# Reading a nanobody interface with an XRE family regulator

The target is an XRE family transcriptional regulator from Pseudobdellovibrionaceae, possibly just one domain of it. The site is largely helical, with adjoining loops and the C-terminal tail. The binder is a nanobody of 124 residues.

Target sequence: MTTARNKRPKYGLRQLEKDFGPLTFARLLESHRLAEDLTQSQLAKKLRISRQKLNDFEHGRRFPSLRMAADFAEALGEHAPTWVSVVIEEMLRREDLDFRVTLAG

Starting nanobody: QVQLVESGGGLVQAGGSLRLSCAASRRTSPFLTMAWFRQAPGKEREFVAKIIIYNGITTYGDSVKGRFTISRDNAEYLVYLQMDSLKPEDTAVYYCAAVHSFRASDDESSYSYWGQGTQVTVSS

A model of the two together, with the target as the first chain:
Amino acid sequence: MTTARNKRPKYGLRQLEKDFGPLTFARLLESHRLAEDLTQSQLAKKLRISRQKLNDFEHGRRFPSLRMAADFAEALGEHAPTWVSVVIEEMLRREDLDFRVTLAG
Amino acid sequence: QVQLVESGGGLVQAGGSLRLSCAASRRTSPFLTMAWFRQAPGKEREFVAKIIIYNGITTYGDSVKGRFTISRDNAEYLVYLQMDSLKPEDTAVYYCAAVHSFRASDDESSYSYWGQGTQVTVSS
Repeated sequence: MTTARNKRPKYGLRQLEKDFGPLTFARLLESHRLAEDLTQSQLAKKLRISRQKLNDFEHGRRFPSLRMAADFAEALGEHAPTWVSVVIEEMLRREDLDFRVTLAG
Repeated sequence: QVQLVESGGGLVQAGGSLRLSCAASRRTSPFLTMAWFRQAPGKEREFVAKIIIYNGITTYGDSVKGRFTISRDNAEYLVYLQMDSLKPEDTAVYYCAAVHSFRASDDESSYSYWGQGTQVTVSS
């Protein structure tokens, strides 16, 4: 164990996006795949899509509907409302709208 | 790799309160979900609470609902467990856990990183 906490100031979501880039559907899929130690072929099989279609999603060449985002999250044991909120925020960014989605329960 | 360090454990009388903290050893991604689990002697590890760091959404185990509160410090990836109205049955080693995804599951197998644990003892 090498280090303790390294910061004190409040560090909001805007600073996270500055440091790591905005969250996208592509990053959600890749993050899940790597966390589960899966190949693209294995994840595509779980989602009942082709490996090519998964690759398109992970590289941002294909964009999901909100229903698809929810269905994929459910199939993967992920939090579907959060996945949907990320996709909505990504849609807003594509329209040059800098709004946040808050989940009301 | 993420290293997790718990603190705040100790001995407290029934009805009392404790606040546990969990700190990451370095900056983590915004995909992080953090959770608390606990294990009493001779028992299986039990889910206590989780929080999705990105949006602050929380989930609690049935045995602690209404008594425990998980919270976060967004910028520092610090997670707290405020434990109120403590009972002897809450005596356990409490573990912090984390994963780089927005897990819906309360299953310990969903978490990739684990702290070493901190002992909480509630005397009657």

All structures and binding outcomes here are computed, not measured. Numbering runs sequentially along each chain and follows no antibody scheme. Edits are always to the binder, and each variant is compared with the parent sequence, meaning the best design so far.

## The CDR2 and CDR3 contacts

Is Y54S/I57V, in CDR2, bad news for binding?

Result: Yes, predicted binding falls sharply, and the complex cannot be modelled reliably. Binder Tyr54 lies against target Leu13, Leu23, Thr82 and Val86 and hydrogen-bonds to Glu89, whereas binder Ile57 only grazes the target. Serine probably cannot replace the ring, though the two edits are not tested separately.

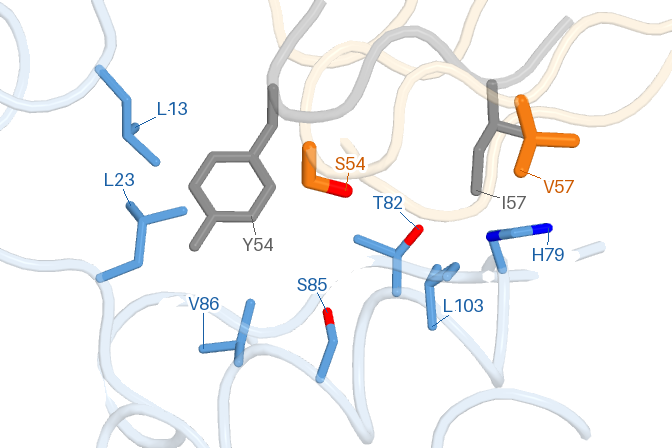
Y54S/I57V overlaid on the parent's pose near target Leu13, Leu23, Thr82 and Val86, with old side chains gray, new ones orange and target residues blue. In every panel, a dashed line is a polar contact in that particular model; the description keeps to bonds found in a majority of the models.

Would F102D, in CDR3, be a step backward?

Result: Yes, a large one in the prediction, with no dependable pose. Binder Phe102 nestles among target Leu23, Leu28, Thr82 and Trp83. Burying a small, charged aspartate in this mostly nonpolar pocket is likely to be costly.

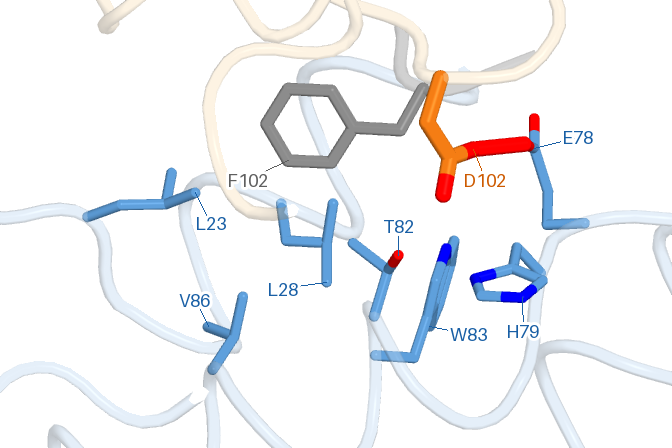
F102D with target Leu23, Leu28, Thr82 and Trp83.

Does I52N/F102R make a better binder than the parent sequence?

Result: No, it is predicted to be far poorer, and its placement is uncertain. Binder Ile52 in CDR2 rests on target His79, and binder Phe102 fills the nonpolar pocket. Both become polar, so either edit could be responsible.

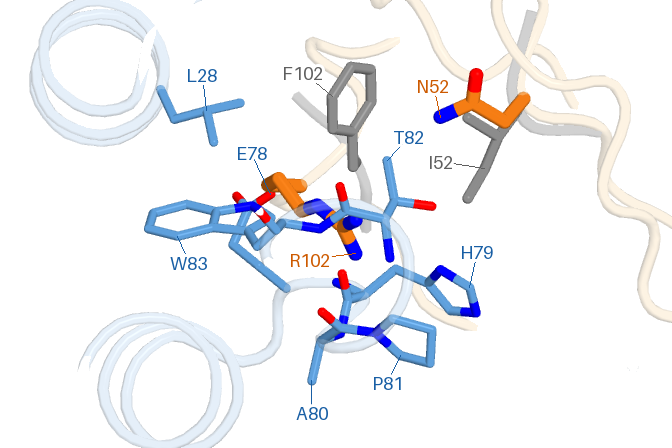
I52N/F102R overlaid on the parent's pose near target Leu28, His79, Thr82 and Trp83.

Does S101E, in CDR3, spell trouble?

Result: Yes, computed binding is much worse, and no convincing complex emerges. Binder Ser101 hydrogen-bonds to target Glu78. Glutamate plausibly crowds this spot while setting one negative charge beside another.

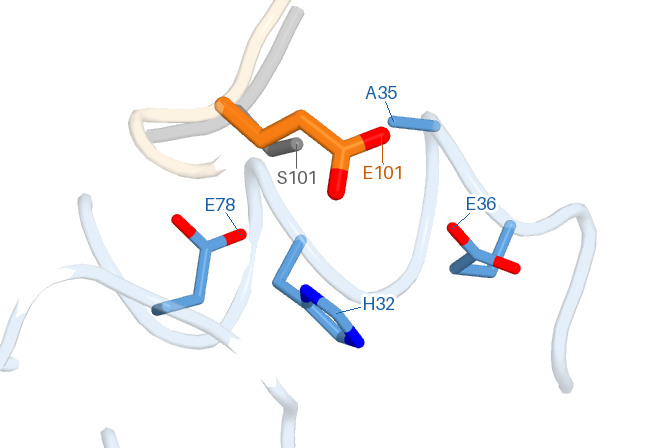
S101E with target His32, Glu36 and Glu78.

Would I57W set the binder back?

Result: No, it is a predicted step forward. Where binder Ile57 merely brushes target His79, Thr82 and Leu103, tryptophan hydrogen-bonds to His79 and lies against it and the tail residues Leu103 and Gly105. The broad ring seems to use surface that isoleucine leaves uncovered, although binder Phe102 loses touch with target Leu23. I57W is carried forward.

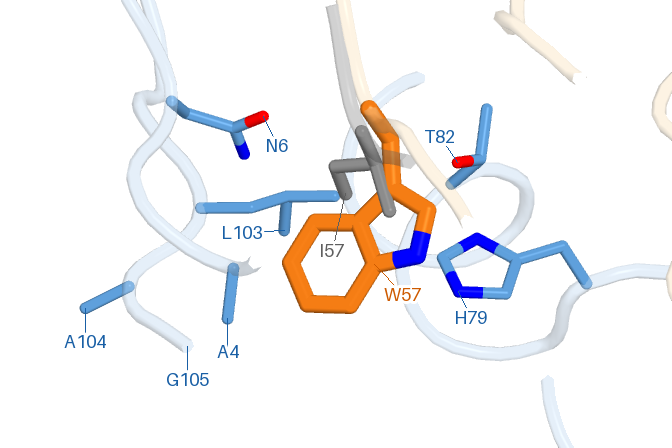
I57W with target His79, Leu103 and Gly105.

Is the I52V variant a better binder than its parent?

Result: No, it is modelled as far poorer. Valine gives up the contact with target His79 and only skims Thr82, while binder Trp57 comes away from target Leu103 and Gly105. Isoleucine's extra carbon may support both its own contact and the nearby tryptophan.

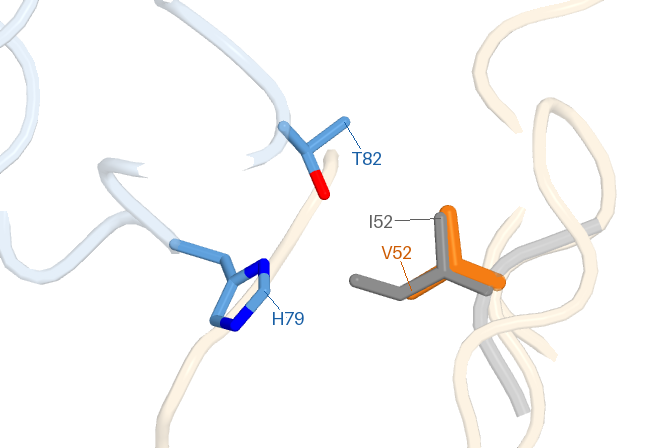
I52V with target His79 and Thr82.

## The CDR1 loop

Is F31L bad news for the interface?

Result: No, the prediction brings good news. Leucine keeps phenylalanine's contacts with target Leu23, Arg27, Leu28 and Ser31. Elsewhere, binder Ser29 meets target Phe20, binder Phe102 regains target Leu23, and binder Arg103 hydrogen-bonds to target His32. A smaller side chain may let its neighbors settle closer. F31L is kept.

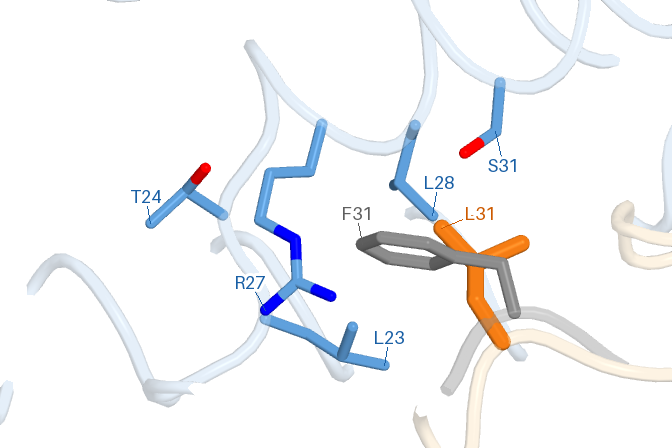
F31L with target Leu23, Arg27, Leu28 and Ser31.

Would S29P be a move in a worse direction?

Result: Yes, predicted binding worsens greatly. Proline scarcely reaches target Phe20, against which serine sits. Binder Leu31 also loses target Leu23, Arg27 and Leu28, although binder Trp57 picks up target Ala104. Proline's constrained backbone probably reshapes the loop.

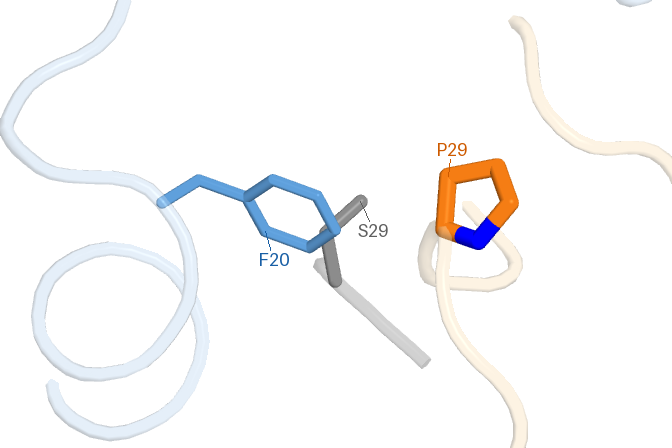
S29P beside target Phe20, with the parent overlaid on the new pose.

## Along CDR3

Does S101G/D106N outdo the parent sequence?

Result: Yes, it is the better binder in the prediction. Glycine forfeits serine's hydrogen bond to target Glu78, and binder position 106 has no lasting contact before or after. Binder His100 now hydrogen-bonds to target Ser31 and rests on Ser31 and Ala35, while binder Ser29 and Leu31 shed contacts. Glycine may let the loop reseat, but neither edit can be credited alone. Both are carried forward.

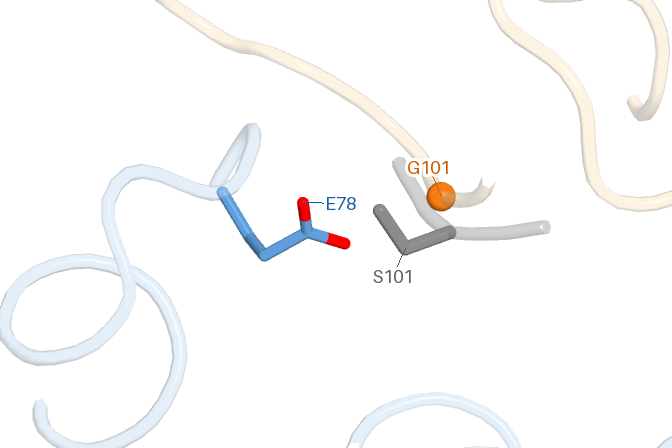
The S101G edit beside target Glu78.

Is A104S unwelcome here?

Result: No, it is neither good nor bad for predicted binding. The backbone hydrogen bond to target Gly77 persists, and serine adds a side-chain bond to that residue's backbone. The new bond may only repay the cost of taking the hydroxyl out of water. The parent sequence stays.

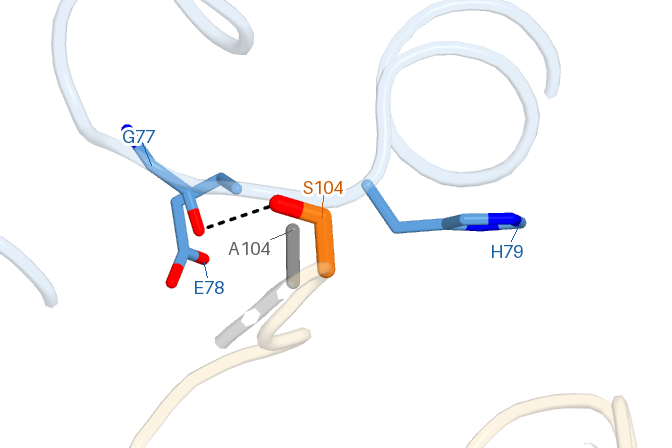
A104S with target Gly77, Glu78 and His79.

Would H100Q be a step backward?

Result: Yes, computed binding worsens. Glutamine loses histidine's hydrogen bond and packing at target Ser31 and only grazes Ala35. Binder Tyr77, in the framework, gains contact with target Leu16, apparently too little to compensate. The flat ring seems to suit this helix face better than a flexible amide.

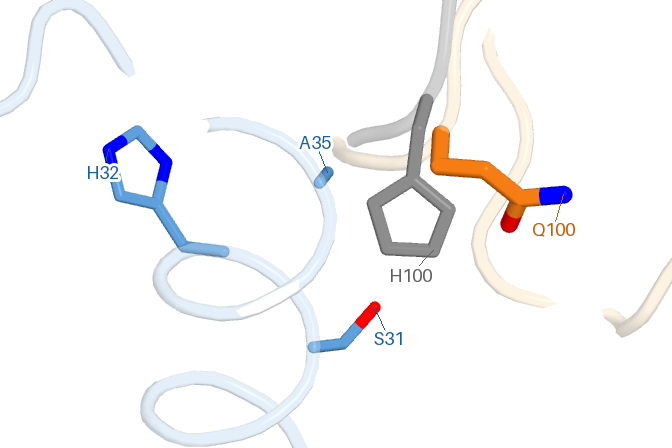
H100Q with target Ser31, His32 and Ala35.

## Across the three loops

Does L31Q give a better binder than the parent sequence?

Result: Yes, predicted binding improves. By now binder Leu31 packs only against target Leu23. Glutamine instead lies on target Leu28 and hydrogen-bonds to its backbone and to Ser31, which suggests that the spot rewards a polar tip.

The pose also shifts. Binder Arg26 meets target Tyr11, binder Pro30 meets target Leu23, and framework Asn74 pairs backbones with target Leu13, which binder Tyr54 releases. The gain may therefore be spread across the interface. L31Q is kept.

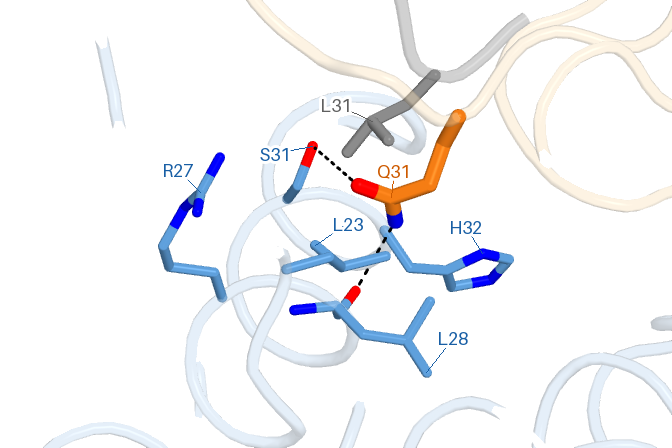
L31Q with target Leu23, Leu28 and Ser31.

Is G101N bad news for binding?

Result: Yes, very bad in the prediction, which yields no trustworthy pose. Binder Gly101 sits just within reach of target Glu78. Asparagine is uncharged, so limited room or a need for backbone flexibility is a likelier explanation than repulsion.

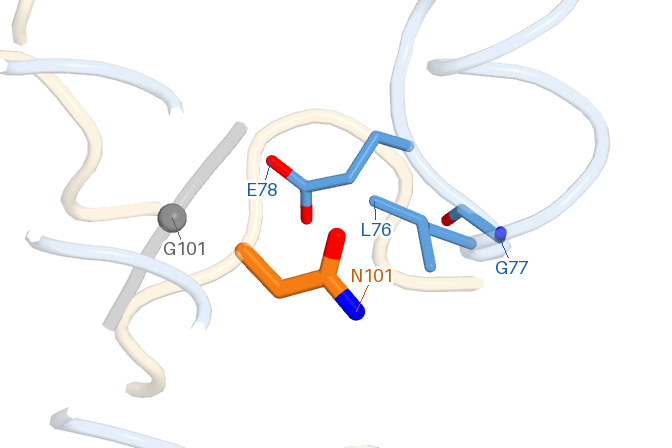
G101N overlaid on the parent's pose near target Leu76, Gly77 and Glu78.

Would W57K cost the binder ground?

Result: Yes, predicted binding drops steeply, and the docking becomes uncertain. Binder Trp57 spans target His79, Leu103, Ala104 and Gly105. A slender, charged lysine presumably cannot cover that surface as the ring does.

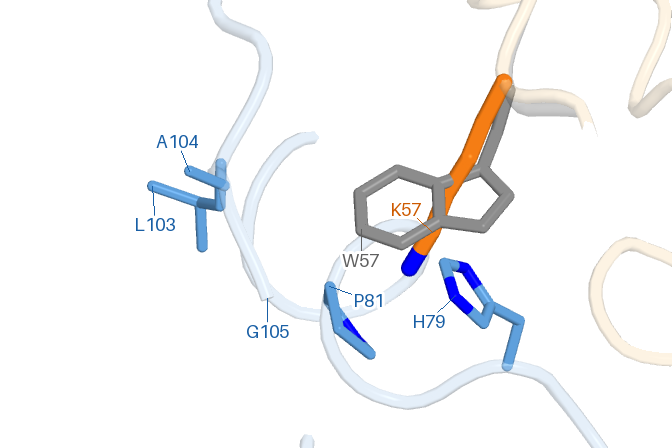
W57K overlaid on the parent's pose near target His79, Leu103, Ala104 and Gly105.

Is the F102H variant stronger than its parent?

Result: No, it is expected to bind more weakly. Histidine retains the backbone hydrogen bonds to target Glu78 and His79 and the contact with Thr82, but loses Leu23, Leu28 and Trp83. CDR1 contacts also rearrange, with binder Gln31 losing its bond to target Leu28. A smaller, polar ring seems to preserve the loop's position without filling the pocket.

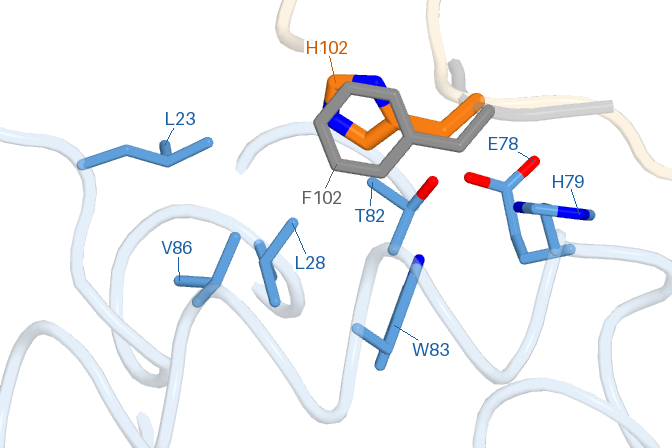
F102H with target Leu23, Leu28, Thr82 and Trp83.

Does G101R bode ill for binding?

Result: Yes, the computed loss is large. Arginine forms a salt bridge with target Glu36 and lies against Glu78, which glycine hardly reaches. However, binder His100 loses packing and a hydrogen bond at target Ser31, and binder Gln31 trades its bond to target Leu28 for one to Glu78. As with glutamate and asparagine, bulk here appears disruptive, even when the charge is complementary.

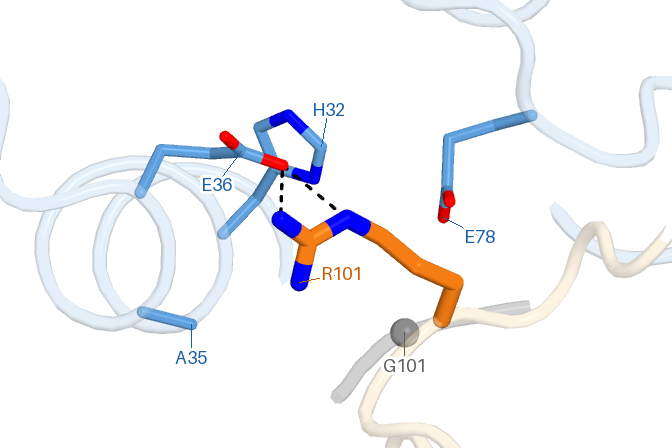
G101R with target His32, Glu36 and Glu78.

Would R27M, in CDR1, be a step backward?

Result: No, the prediction is more like standing still. Binder Arg27 only brushes target Tyr11 and Leu16, and methionine makes no lasting contact. Binder Arg26 loses target Tyr11 and binder His100 loses a bond to target Ser31, with little apparent cost. Position 27 seems peripheral in this pose, and the parent sequence stays.

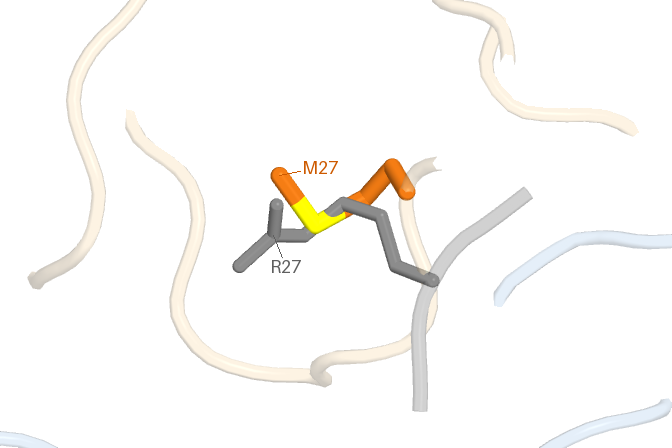
R27M, with no target residue near enough to draw.

Does I52R/R103N improve on the parent sequence?

Result: No, it is predicted to be far poorer, with no reliable binding arrangement. The edits remove binder Ile52's fit against target His79 and binder Arg103's salt bridges to target Glu36 and Glu78. Either loss could matter, and their effects cannot be separated.

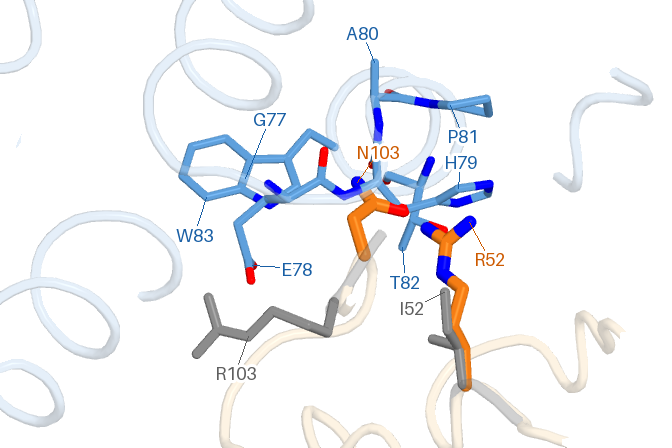
I52R/R103N overlaid on the parent's pose near target Glu78, His79 and Thr82.

## The whole interface

The best design is F31Q/I57W/S101G/D106N. It is predicted to bind far better than the starting nanobody, and its interface is modelled with confidence.

Final sequence: QVQLVESGGGLVQAGGSLRLSCAASRRTSPQLTMAWFRQAPGKEREFVAKIIIYNGWTTYGDSVKGRFTISRDNAEYLVYLQMDSLKPEDTAVYYCAAVHGFRASNDESSYSYWGQGTQVTVSS

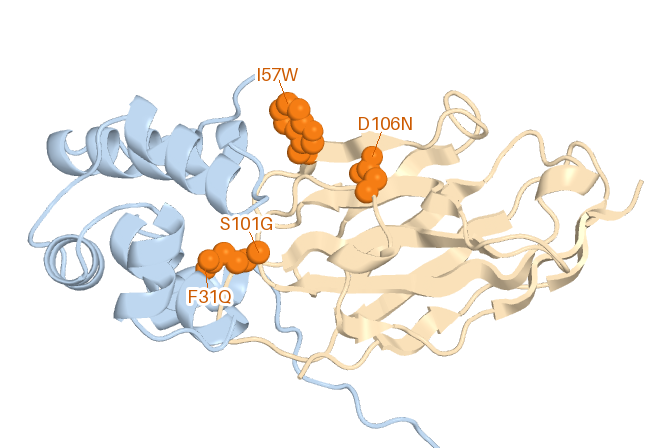
The final complex, with the target pale blue, the binder pale orange and side chains that differ from the start as orange spheres.

The predictions favor a nonpolar aromatic ring at binder position 102, filling the pocket of target Leu23, Leu28, Thr82 and Trp83. In CDR2 they favor isoleucine at 52 against target His79 and tryptophan at 57 across His79 and the tail. Around this core, they favor binder Gln31 and His100, which hydrogen-bond to the helix bearing target Ser31, and a minimal residue at 101, with glycine adopted alongside Asn106.

Binder Tyr54, against target Leu23, Val86 and Glu89, and binder Arg103, paired with target Glu36 and Glu78, also look worth keeping, although neither is edited alone. Framework residues 74 to 77 add contacts with target Lys10 to Arg14, but their importance is untested.

The predictions disfavor charged or polar replacements at binder position 102, anything larger than serine at 101, valine at 52, lysine at 57, glutamine at 100 and proline at 29. Positions 27 and 104 tolerate the edits tried. An added hydrogen bond or salt bridge is no guarantee of better predicted binding, especially when it displaces neighboring contacts.